Interviewer: How does a binder grip a surface where a few greasy side chains sit among charged ones that prefer water? That is the problem at this site on a DUF7700 domain-containing protein from a Gammaproteobacteria bacterium. Our binder is a nanobody, numbered sequentially along its chain.

The target: MPADTTTLDMIEAGDLLFAVEYRHVGSEEGPSVHVFGEIDGTQEEILRFDCFNKAPHYHYGFSYIDQPAIPIDTTAVGDPLEWVCGRIQKRLPEMLTKAGAPMLSASCDPERLEEVAVTLEKRAHELTLDSS

The starting nanobody: QVQLQESGGGLVQAGGSLRLSCAASGNVYRIPYSGWYRQAPGKEREFVAGISSGGSTFYADSVKGRFTISRDNAKNTVYLQMNSLKPEDTAVYYCAVIVYPDSNPRSLKSYWGQGTQVTVSS

A model of the two together, with the target as the first chain:
């Protein structure tokens, strides 16, 4: 399900923008973490991680129209939000490459991405608490 | 079902210290996040400090360097060590937790404590 991202507060890292929102989609709910990048003058959602309470998963958005959701295996990784923030902090260049946007890897400064991941995690926890 | 018990509040002179505790009891399998929030009269509740199960800590700018959040997983308890207290820290302090009551991720829930008063006199 596409998300409405027109009002989200964005966190910048070079040509990348990050946001988190709390979503209610069907019978699921939870934080959604968005990764955007500018491709040929157009801002595109490159990755979305839906840390939903029933079936947490993620999508590659840019290069894979109609791609199926990729499950986040909570048995293997524990809390999906912690896993997602770790991926952004430590593995984002690999995920951008798999998403078809390797040119955005130049924006993956490790120190800045650590700051981004911490900010996203805090915001996601706050949003989860507020939704109760 | 999960219940939170806060303790450790009270009256202290400026420059003093207090340690708040928040123990979670009931069906608690995992606590991905624990946090402390405070509300002074006539103000909105504000974030003070938080800790994730992965060990990341978060602090409001107004308390950095003075307050330390920690957790004891064996007791399902989160602590807030408050040093160098100021009259501006006077508030009711609430703990809040996000809990998995069992290994089913569909059962994730948030809980709030009843609050404990902290009063810092000058």
């Amino acid at each position: 399900m596409p998300a409405d991202t027109t009002t989200l507060d964005m966190i910048e890292a070079g040509d990348l923008l990050f946001a988190v929102e709390y979503r209610h989609v069907g019978s699921e709910e939870g934080p959604s973490v968005h990764v955007f990048g500018e491709i040929d003058g157009t801002q595109e959602e490159i990755l979305r991680f839906d840390c939903f309470n029933k079936a947490p998963h993620y999508h590659y958005g840019f290069s894979y129209i109609d791609q199926p959701a990729i499950p986040i295996d909570t048995t293997a990784v524990g809390d999906p939000l912690e896993w997602v923030c770790g991926r952004i902090q430590k593995r984002l260049p690999e995920m951008l490459t798999k998403a078809g946007a390797p040119m955005l890897s130049a924006s993956c400064d490790p120190e800045r991405l650590e700051e981004v991941a911490v900010t996203l995690e805090k915001r996601a926890h706050e949003l989860t608490l507020d939704s109760s | 079902q999960v219940q939170l018990q806060e303790s450790g509040g009270g009256l202290v002179q400026a420059g003093g210290s207090l340690r708040l505790s928040c123990a979670a009891s009931g069906n608690v399998y995992r606590i991905p996040y624990s946090g402390w929030y405070r509300q002074a009269p006539g103000k909105e509740r504000e974030f003070v400090a938080g800790i994730s199960s992965g060990g990341s800590t978060f602090y409001a700018d107004s308390v950095k360097g003075r307050f330390t959040i920690s957790r004891d997983n064996a007791k399902n308890t989160v602590y807030l060590q408050m040093n160098s207290l100021k009259p501006e820290d006077t508030a009711v302090y609430y703990c809040a937790v996000i809990v998995y009551p069992d290994s089913n991720p569909r059962s994730l829930k948030s809980y709030w404590g009843q609050g404990t008063q902290v009063t810092v006199s000058s």

Designer: Every verdict on binding comes from a predicted interface, so structures and outcomes alike are computed rather than measured. At the start, the nanobody's Tyr33, Tyr37, Ala96, Ile98 and Ser110 gather around Leu129 on a target helix. Its Phe47 and Phe58 lie further along that helix, while CDR3 reaches the target's loops.

Interviewer: The first mutant combines P32K in CDR1 and S52H in CDR2. Pro32 grazes the target's Asp79 and His125, and Ser52 its Glu121 and His125. Keep, cut, or indifferent?

Designer: Cut; predicted binding is far worse. No reliable pose emerges. Both new side chains are larger and may crowd the helix, but this pair cannot tell us which is responsible.

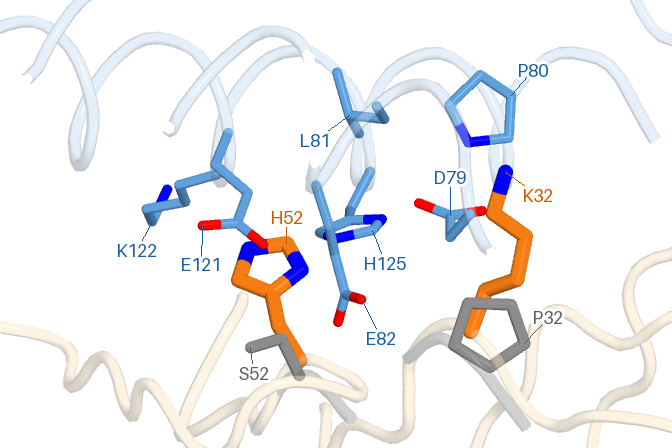
P32K and S52H overlaid on the earlier pose near Asp79, Glu121 and His125, with old side chains gray, new ones orange and target residues blue. Each close-up shows one of several predicted models, with close polar atoms joined by dashes; the text counts only contacts that most of the models share.

Interviewer: In CDR3, Arg106 rests against the target's Lys54. Which way does binding move with R106A?

Designer: Upward, in the prediction, making this the best design so far. Ala106 still touches Lys54 and adds a hydrogen bond between its backbone and that of the target's Asn53. Removing a positive charge beside a lysine probably lets the loop settle closer.

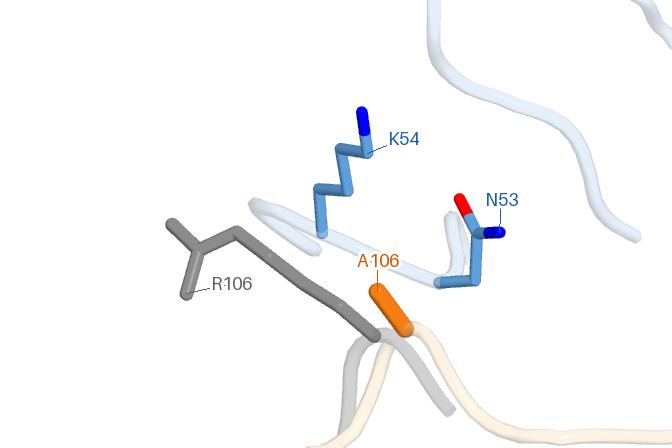
R106A beside the target's Asn53 and Lys54.

Interviewer: With Ala106 carried forward, is G54E favourable or unfavourable? Gly54, in CDR2, only brushes the target's Glu82.

Designer: Strongly unfavourable, as modelled, with no dependable pose. The substitution would put one carboxylate near another, and the loop may also need glycine's flexibility.

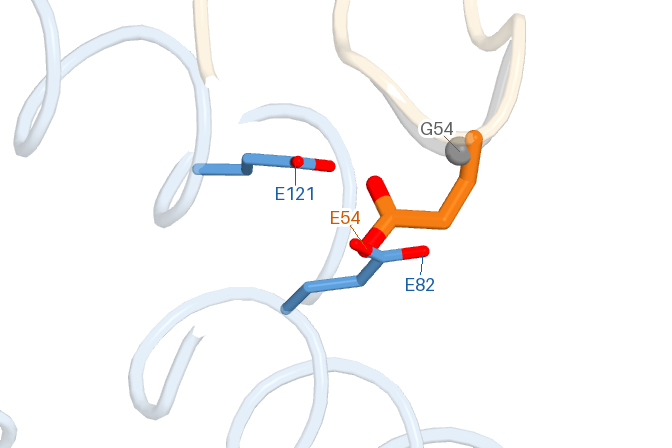
G54E overlaid on the earlier pose near the target's Glu82 and Glu121.

Interviewer: Take S52H alone, at the serine that skims the target's Glu121 and His125. Does recognition improve?

Designer: No, predicted recognition falls sharply, and the complex has no convincing arrangement. This substitution is therefore damaging without P32K. I infer that an imidazole ring is too bulky so close to the helix.

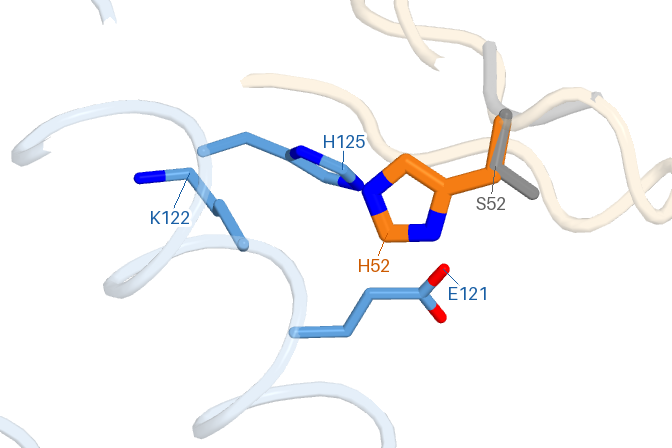
S52H overlaid on the earlier pose near the target's Glu121, Lys122 and His125.

Interviewer: Now Y100F with P105Y, both in CDR3. Tyr100 hydrogen-bonds to the target's Asp79, and Pro105 lightly touches its Asn53 and Thr74. What is your call?

Designer: Keep; computed binding improves, and both join the best design so far. Phe100 lies against Asp79, Tyr105 covers the target's Thr74, Gly78 and Asp79, and the backbone of the nanobody's Asn104 bonds to Thr74. The broader aromatic contact plausibly outweighs the losses: the bonds from the nanobody's Ser53 to Glu82 and Ala106 to Asn53, and Phe58's contact with Glu121. Neither substitution can take the credit alone.

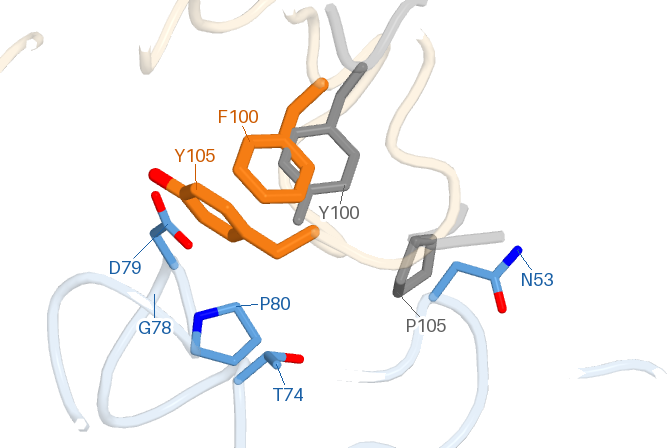
Y100F and P105Y with the target's Thr74, Gly78 and Asp79.

Interviewer: Tyr33 in CDR1 lies on the target's His125 and Leu129 and now hydrogen-bonds to its Glu126. Leu108 in CDR3 grazes the target's Asn53 and Thr128. Which direction for Y33N with L108Q?

Designer: Steeply downward in the model, which finds no trustworthy pose. I suspect the loss of the ring, since asparagine cannot cover the same stretch of helix, but L108Q may contribute.

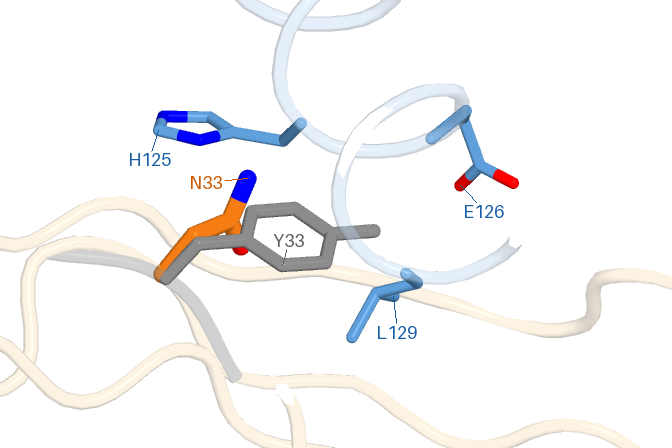
Y33N overlaid on the earlier pose near the target's His125, Glu126 and Leu129.

Interviewer: How would you class N104T with Y105D? Asn104 makes that backbone bond to the target's Thr74, and Tyr105 spans its Thr74, Gly78 and Asp79.

Designer: Very unfavourable for predicted binding; no pose is credible. Aspartate would replace a broad ring with a negative charge beside the target's Asp79. Branched threonine could also distort the loop, and the two effects aren't separated.

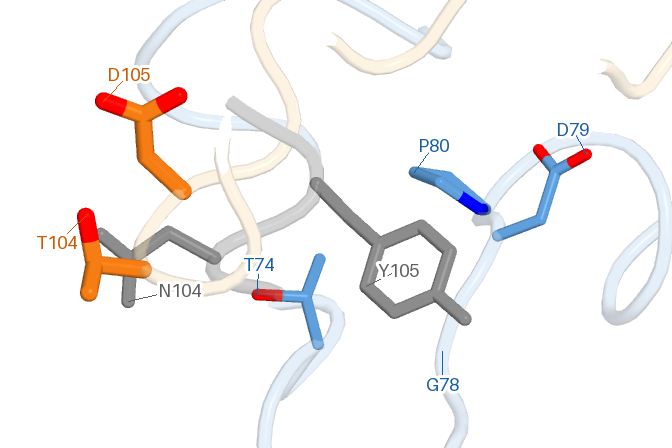
N104T and Y105D overlaid on the earlier pose near the target's Thr74, Gly78 and Asp79.

Interviewer: Consider S107D with L108K. Both CDR3 residues make only glancing contact with the target's Asn53, and Leu108 also with its Thr128. Is recognition any better?

Designer: Yes, predicted recognition improves greatly, and this becomes the best design so far. Asp107 forms a backbone-to-backbone hydrogen bond with Asn53, and the backbone of Lys108 bonds to it too. The framework's Trp112 also reaches the target's Leu129. Because the new bonds use the main chain, the pair may work by favouring a loop shape that fits. Neither charge forms an identified salt bridge with the target.

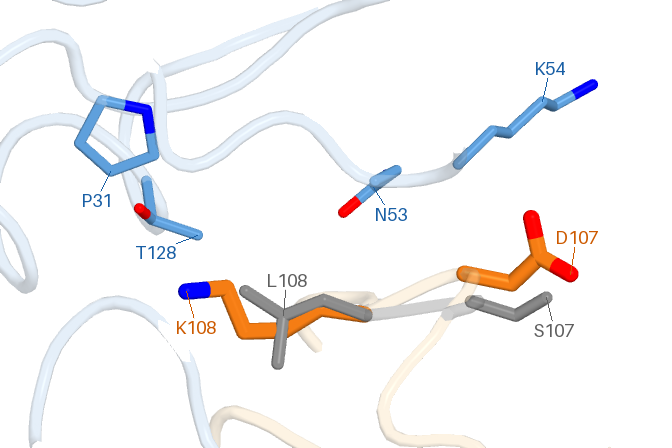
S107D and L108K with the target's Pro31, Asn53, Lys54 and Thr128.

Interviewer: Ser110 in CDR3 bonds to the backbone of the target's Thr128 and touches its Leu129. Keep S110G, cut it, or indifferent?

Designer: Indifferent; modelled binding is about flat, so serine stays. The backbone of Gly110 bonds to the target's Ser132 instead, perhaps compensating. The nanobody's Tyr33 also loses its bond to the target's Glu126, and Tyr37 its packing there, without evident cost.

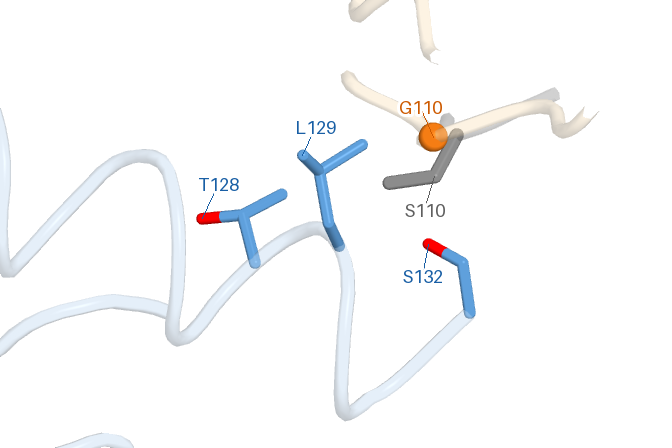
S110G near the target's Thr128, Leu129 and Ser132.

Interviewer: Asp102, also in CDR3, has no persistent contact with the target. Which way does D102G go?

Designer: Downward; predicted binding deteriorates. Glycine makes no lasting contact either, so the contacts don't explain it. It might loosen the loop.

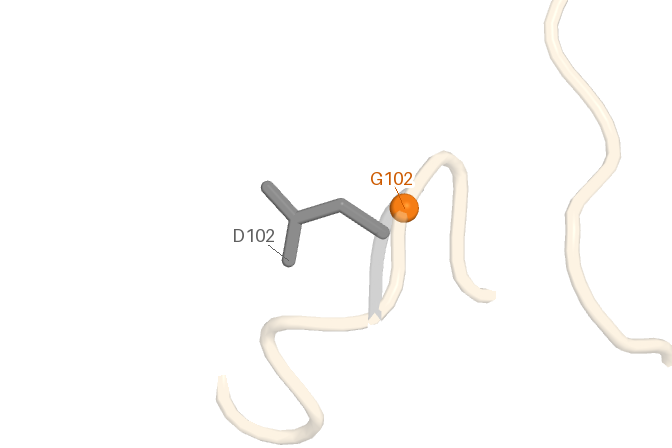
D102G, with no target residue close enough to be drawn.

Interviewer: Is P32S favourable or unfavourable? The proline just brushes the target's Asp79 and His125.

Designer: Neither; it looks neutral in the prediction and isn't adopted. Ser32 hydrogen-bonds to Asp79, and the nanobody's Ser53 regains the target's Glu82, while Tyr33 loses its bond to Glu126. Such exposed bonds may gain little over bonds to water.

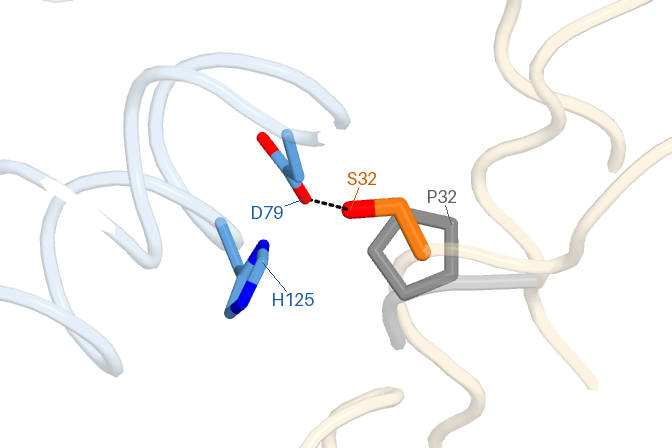
P32S near the target's Asp79 and His125.

Interviewer: Arg30 in CDR1 forms a salt bridge with the target's Glu82. Does recognition improve with R30S plus S110G, which again removes the serine touching the target's Thr128 and Leu129?

Designer: No; computed recognition is essentially unaffected, and we keep neither. Ser30 has no stable contact, Gly110 bonds to the target's Ser132, and Tyr33 again lets go of Glu126. Since S110G alone is neutral, the salt bridge appears dispensable.

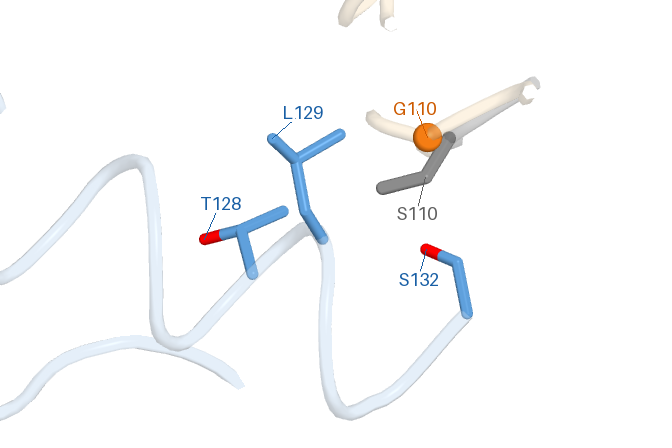
S110G with the target's Thr128, Leu129 and Ser132.

Interviewer: Your call on S56T? This CDR2 serine makes no regular contact with the target.

Designer: Indifferent; expected binding hardly moves, so serine stays. Thr56 grazes the target's Val118, probably too lightly to matter. The Tyr33 bond and Tyr37 packing at the target's Glu126 drop out again.

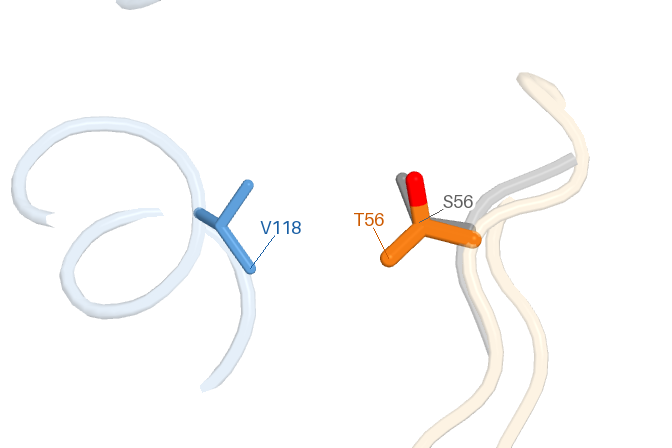
S56T near the target's Val118.

Interviewer: Combine P32S and S110G, replacing the proline near the target's Asp79 and His125 and the serine on its Thr128 and Leu129. Any shift in binding?

Designer: No real shift is predicted, so the best design so far stands. The nanobody's Ser32, Ser53 and Gly110 bond to Asp79, Glu82 and Ser132 respectively, while Tyr33 loses its Glu126 bond. The two neutral substitutions seem simply to trade polar contacts.

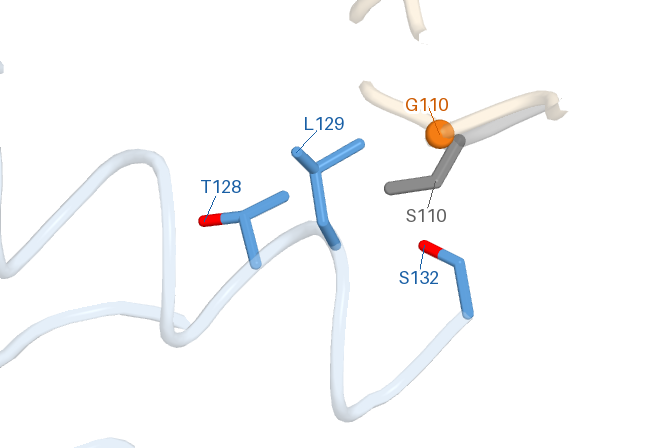
S110G beside the target's Thr128, Leu129 and Ser132.

Interviewer: Asp107 and Lys108 both bond to the target's Asn53 through their backbones. How do you class D107S with K108I?

Designer: Unfavourable for predicted binding. Ser107 merely skims Asn53, and Ile108 has no consistent contact. The loss of both bonds supports the idea that these side chains influence how the backbone sits, though their separate roles remain unknown.

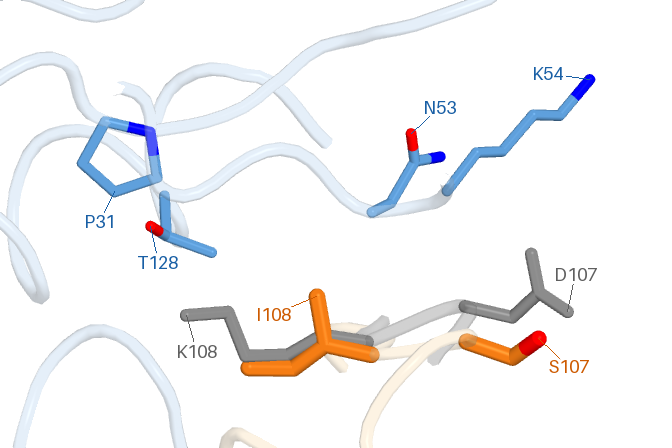
D107S and K108I with the target's Pro31, Asn53, Lys54 and Thr128.

Interviewer: Which design comes out best overall?

Designer: The one carrying Y100F, P105Y, R106A, S107D and L108K, all in CDR3. Its predicted binding is far better than the starting nanobody's, and its modelled interface is confident.

Its sequence: QVQLQESGGGLVQAGGSLRLSCAASGNVYRIPYSGWYRQAPGKEREFVAGISSGGSTFYADSVKGRFTISRDNAKNTVYLQMNSLKPEDTAVYYCAVIVFPDSNYADKKSYWGQGTQVTVSS

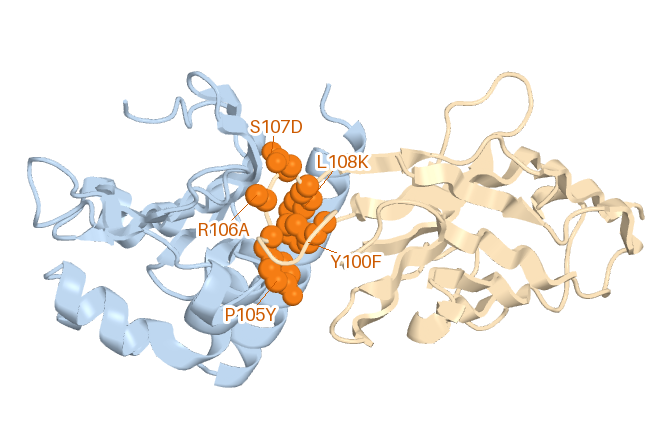
The whole final complex, target pale blue and nanobody pale orange, with side chains that differ from the start as orange spheres.

Interviewer: What does this target want from a binder?

Designer: The predictions favor aromatic and nonpolar cover on the target's helix: the nanobody's Tyr33, Tyr37, Ala96, Ile98 and Trp112 around Leu129, and Phe47 and Phe58 at Lys122. Most of those positions are untested by substitution. They also favor rings at nanobody positions 100 and 105 against the target's Asp79, a small uncharged residue at 106, and Asp107 with Lys108, whose backbones meet the target's Asn53. Asp102 is worth keeping despite its lack of contacts.

They disfavor bulk at nanobody position 52, glutamate at 54 and, on the evidence of paired substitutions, replacing Tyr33 or Tyr105 with small polar or acidic residues. Exchanging polar contacts at 30, 32 and 110 makes little predicted difference.